Side Chains at the Interface of a Minibinder and a DinB-like Protein

A tyrosine sits on a loop of our target, with leucines and a phenylalanine on the helix that follows it. The target is a DinB-like domain-containing protein from the FCB group of bacteria, and its partner is a 65-residue minibinder.

Target sequence: MQSGTSSERSGLAKRFGEVEREVADFFSSLRDDEFVHRVNDAWTPAEHLHHLNIGVSAVAKALGYPKLLPRVLFGRARGPSRTFEAVRDTYRGLLAGGGGATGAYVPPRDDPAAAQVPAHREALLARWGRVNARLVAAAESWTDAHLDRIRLPHPILGKLTVREMLFFTLYHNTHHVAAAKRRLDRFRSET

Starting binder: PETPIEAISDLFYYFAGDPAADGIPRDEVVAILLDAPARGLDSLPPDVRRRFEAWRAAGRPNVSP

Predicted complex (target, then binder):
């Protein structure tokens, strides 16, 4: 297919849509007691989804600032953006190597009463749709040149190009689904 | 010790991610952030600074590792 500068942005929007649906499908598929179940001090599925909403919303808002702002604050990239796989593997390596290089990132506890769980999940899923739509819409104003030259800070990965931050966000969304799935499998096997 | 860049990075994401910070007009947020390299946290209104510092002490709940 003919590629142009917009084809890479189009591919990113498609990937965000696919991951958005994967996340929504997983969290909507859980029983109410599964959605809020806590194994030891691990995050509940609700807390994972809440955390993802915050992360996507933050990136969407960051992309909505005038592009001069992050450029002035965080400088320009000097080389090409890393690939999705390179960003993913660097992040995984840092987590495996100790994970504690950053300060604590503690989401608020999210322990709704049993009667409120259906409404709470519905609200989190509705927000999930809105924050992803906001991110995709915000990204539409970014040319490939802007994506590869302007940087944003990441607490673990350091300064990332905006393209690299979008790659991180895609991976981070799937990473948390995988983490929630592992806890869910453990809960199901013990009950 | 914390560098000015670390503080500015936190402030950038505080305003981007914190729902309470969304009550400040967008142009005001931009002006505060552009002024922060020169003035540090002294560029913040006192109530904003208190909330920002509380957010940091709470572990930056709006930022994903």

That tyrosine is the target's Y65, and the binder's first and second helices both rest against it. Every structure and every shift in binding here comes from computation, with nothing measured at the bench. Each round edits the best binder so far, which we call the working design.

We begin with G59M. The binder's G59, in its tail loop, only grazes target A104, Y105 and V106. Which way, if any, does predicted binding change?

Result: Predicted binding deteriorates sharply, and the glycine stays. The variant has no reliable placement on the target. Perhaps the loop needs glycine's flexibility, or lacks room for a side chain.

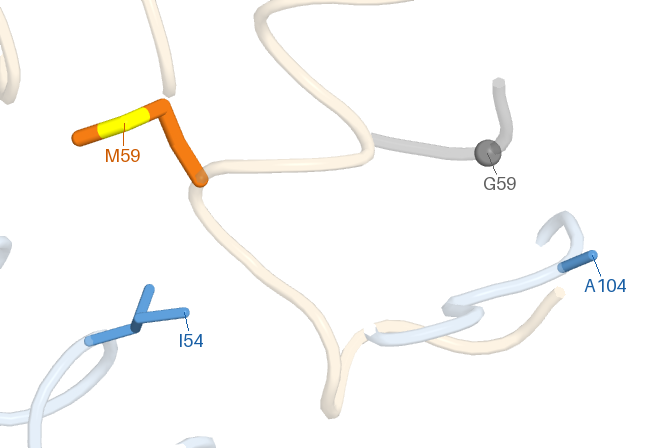
G59M laid onto the earlier design's pose, with the old residue in gray, the new side chain in orange, and target I54 and A104 in blue. In every panel, a dashed line is a polar contact in that particular model; some don't hold up in repeat predictions, and the text doesn't count them.

The binder's A16, on the first helix, brushes target S57, A58, K61 and Y65. True or false: the A16L variant is predicted to bind less tightly than the working design?

Result: False; it is predicted to bind more tightly, and A16L is carried forward. Leucine nestles against target A58, K61, A62 and Y65, with a backbone hydrogen bond to K61, while binder Y13 gains contact with target P155. The larger nonpolar side chain probably fills space that alanine leaves empty.

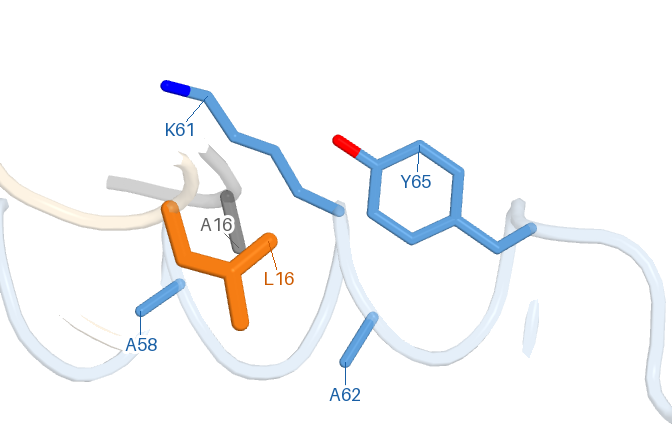
A16L with target A58, K61, A62 and Y65.

On the second helix, binder L33 leans on target L69. If the L33W variant were made, would we expect it to lose grip?

Result: No, its modelled grip stays about the same, and we keep leucine. Tryptophan reaches target Y65 and L73 as well as L69, but binder F12 loses Y65 and the tail's contacts shift. The gains and losses may cancel.

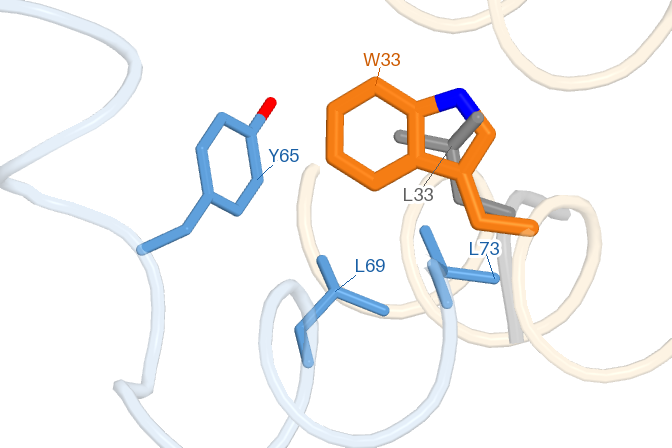
L33W with target Y65, L69 and L73.

Take the same leucine, still resting on target L69. In what direction, if any, would L33Y move predicted binding?

Result: Downward in the prediction, so L33 remains. Tyrosine touches target Y65, L69 and L73 just as tryptophan does, so the contacts do not explain the difference. Its hydroxyl may be poorly suited to these oily surroundings.

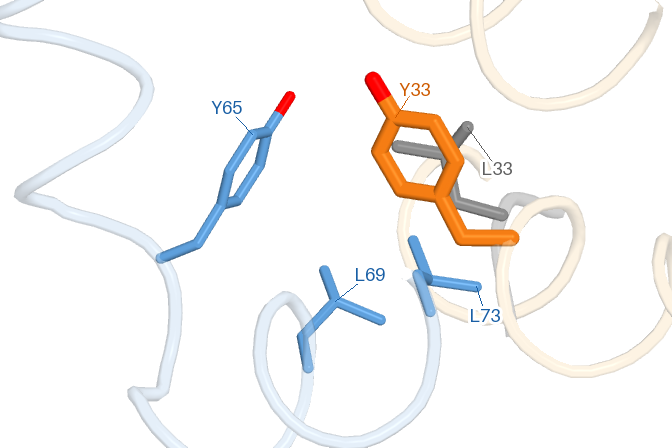
L33Y with target Y65, L69 and L73.

Back on the first helix, binder G17 makes no lasting contact with the target. Does G17Y cost us anything in computed binding?

Result: No, it gains computed binding, and G17Y joins the working design. The tyrosine lies against target I54 and A58, probably covering nonpolar helix surface that glycine cannot reach.

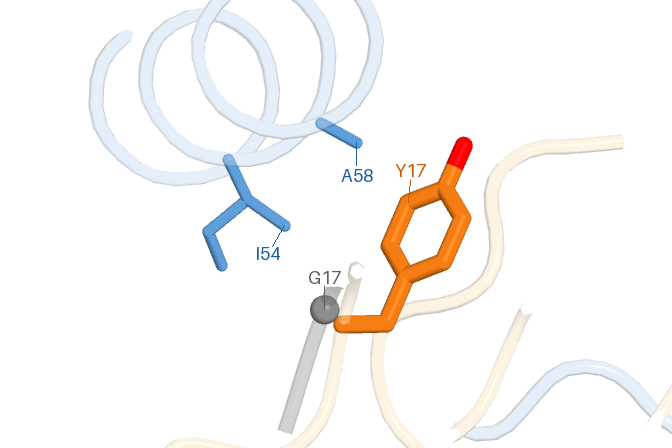
G17Y with target I54 and A58.

The binder's loop residue D22 forms a salt bridge with target K61. What is your view: does D22M make the binder stick better in the model?

Result: No, predicted binding stays roughly where it was, and D22 is retained. Methionine gives up the bridge and only skims K61. The charge pair seems to add little, perhaps because water competes for both partners.

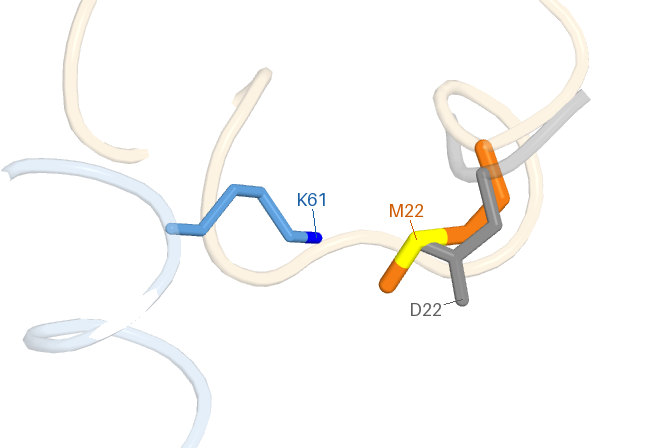
D22M with target K61.

Now consider L16E. Binder L16 sits against target A58, K61, A62 and Y65, with a backbone hydrogen bond to K61. What is the direction of any predicted change?

Result: Predicted binding deteriorates greatly, and leucine keeps its place. No dependable bound arrangement emerges. Although a lysine is nearby, burying a charge against this largely nonpolar patch is probably too costly.

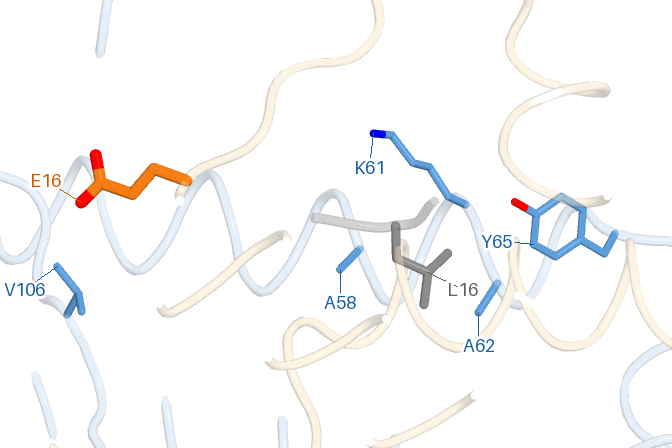
L16E laid onto the earlier design's pose, with target A58, K61, A62, Y65 and V106.

Binder L34, on the second helix, touches target L69 and V72. True or false: L34M weakens the modelled binding?

Result: False; modelled binding is roughly equal, and L34 stays. Methionine meets the same residues, suggesting that either of these similarly sized nonpolar side chains can serve.

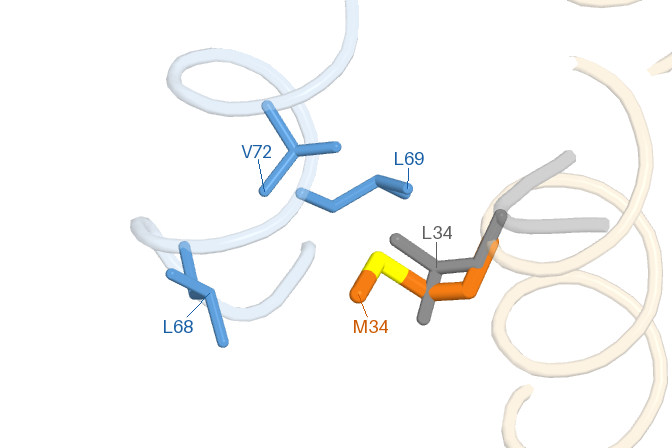
L34M with target L68, L69 and V72.

In the working design, Y13 on the first helix rests on target P153 and P155 and hydrogen-bonds to the backbone of H154. Would a Y13D variant be expected to lose grip?

Result: No, its predicted grip is about the same, and we continue with tyrosine. Aspartate keeps only a glancing contact with P153. The contacts do not explain why so much can be given up so cheaply.

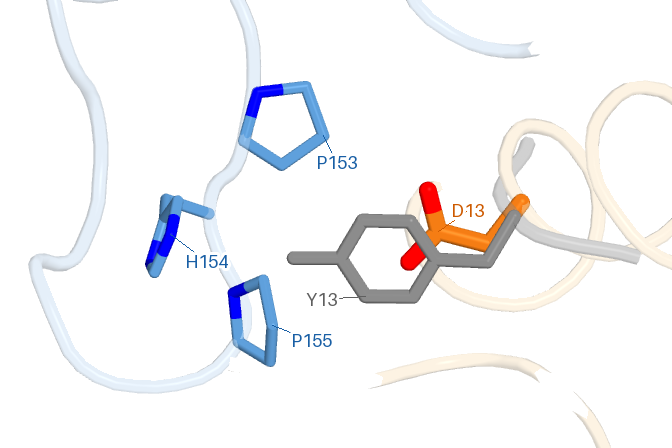
Y13D with target P153, H154 and P155.

One helical turn earlier, binder S9 scarcely reaches target F74 and P153. In what direction, if any, would S9I move computed binding?

Result: Computed binding moves upward, and S9I enters the working design. Isoleucine presses against both residues, whose nonpolar rings probably favor it over a small, polar serine. Elsewhere, binder Y13 gains a hydrogen bond to the backbone of target P153, while binder F12 and P65 lose contact with target L73 and Y105, respectively.

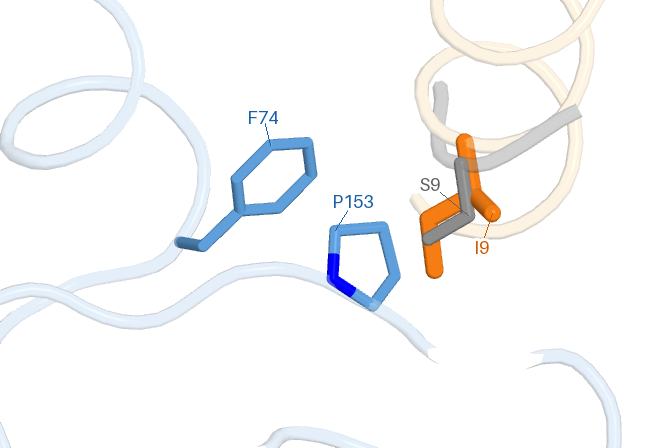
S9I with target F74 and P153.

In the tail, binder S64 lies against target Y105. Does S64L cost us any predicted binding?

Result: No cost; predicted binding holds about level, and serine stays. Leucine adds target H51 and I54, and binder P65 regains target Y105. Extra contacts may count for little on a potentially mobile chain end.

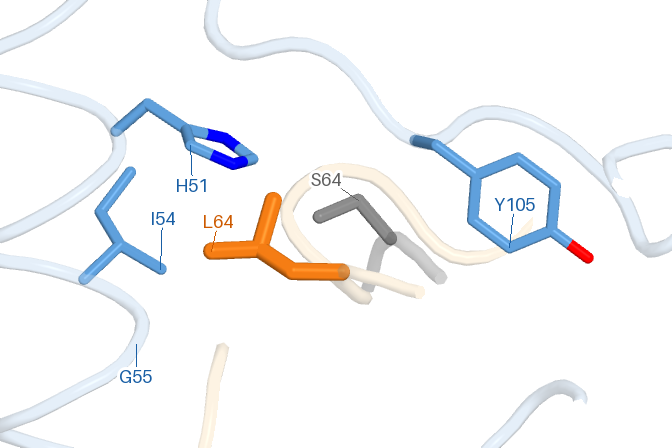
S64L with target H51, I54, G55 and Y105.

Binder F12 projects from the first helix to meet target Y65, F74, L152 and P153. What do you think: is F12I predicted to make the binder stick better?

Result: No, it makes predicted binding worse, so F12 remains. Isoleucine keeps only F74. Binder I9 also loses its contact with target P153, and binder Y13 its hydrogen bond there. The shorter, branched side chain apparently cannot span the space that the ring fills.

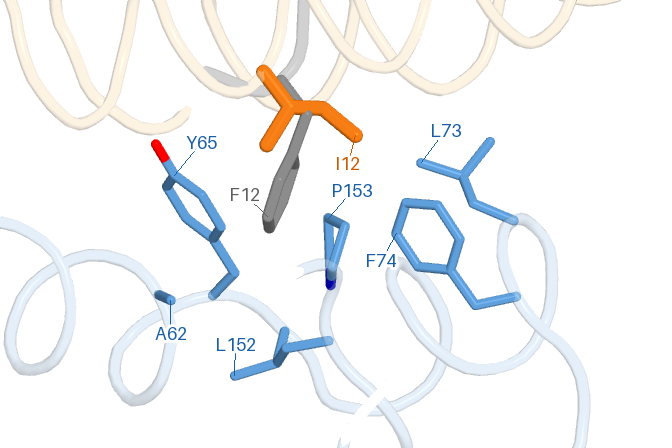
F12I with target A62, Y65, L73, F74, L152 and P153.

The binder's tail residue N62 touches target I54. For N62E, which way does predicted binding go, if it moves at all?

Result: There is no clear predicted change, and asparagine is kept. Glutamate holds on to I54 and also reaches target P108. Its charge can perhaps stay in water, doing little harm or good.

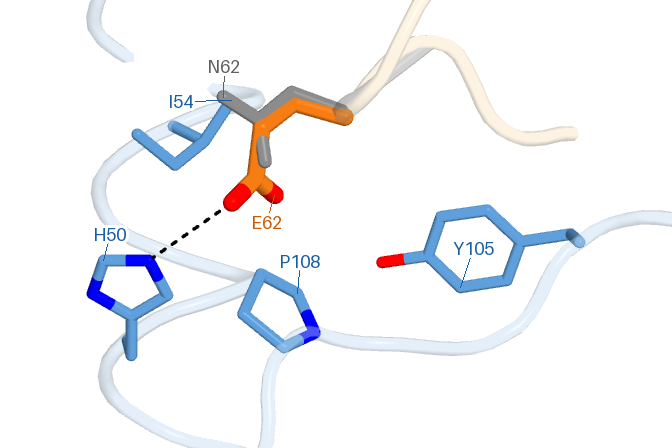
N62E with target H50, I54, Y105 and P108.

On the second helix, binder V29 leans against target Y65. True or false: the V29L variant is computed to bind less tightly than the working design?

Result: False; computed binding is about equal, and V29 stays. Leucine still meets Y65, but binder R26 no longer rests on that ring, so the added bulk may simply displace a neighbor.

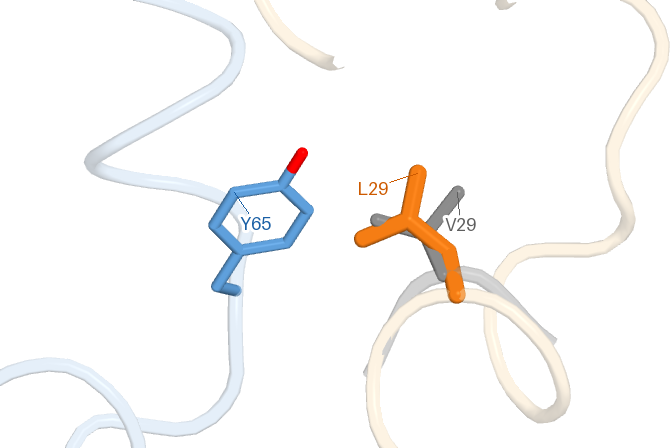
V29L with target Y65.

Return to binder N62, beside target I54. If the N62V variant were made, would it lose grip in the model?

Result: Yes, its predicted grip loosens, and the edit is set aside. Valine still touches I54, but binder S64 loses target Y105 and binder P65 loses target I156. Since glutamate is tolerated here, valine's branching close to the backbone may be what disturbs the tail.

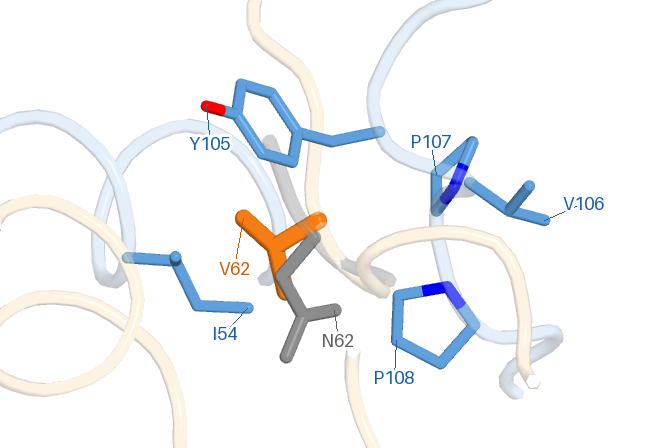
N62V with target I54, Y105, V106, P107 and P108.

The best design overall carries S9I, A16L and G17Y. It is predicted to bind far better than the starting binder, and its interface is modelled with confidence.

Final binder: PETPIEAIIDLFYYFLYDPAADGIPRDEVVAILLDAPARGLDSLPPDVRRRFEAWRAAGRPNVSP

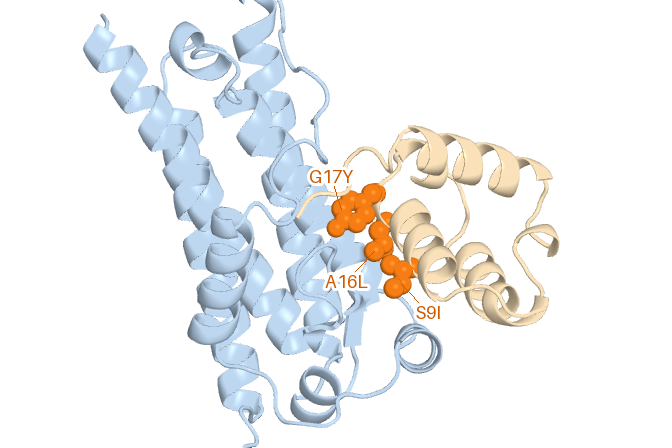
The whole final complex, with the target in pale blue, the binder in pale orange, and the side chains that differ from the start as orange spheres.

So what does this target want from a binder? The predictions favor a first helix with substantial nonpolar side chains: isoleucine at 9 against target F74 and P153, phenylalanine at 12 reaching from target Y65 to P153, leucine at 16 against target A58, K61, A62 and Y65, and tyrosine at 17 over target I54 and A58. On the second helix, the binder's V29, L33 and L34 cover target Y65, L69, V72 and L73, and none of the replacements tried there improves predicted binding.

The predictions are largely indifferent to the binder's salt bridge at 22, its ring at 13 and added tail contacts at 62 and 64. They disfavor glutamate at 16 and methionine in place of G59 most strongly, followed by isoleucine at 12, tyrosine at 33 and valine at 62. Above all, they favor filling the gaps where small residues on the first helix face nonpolar target surface.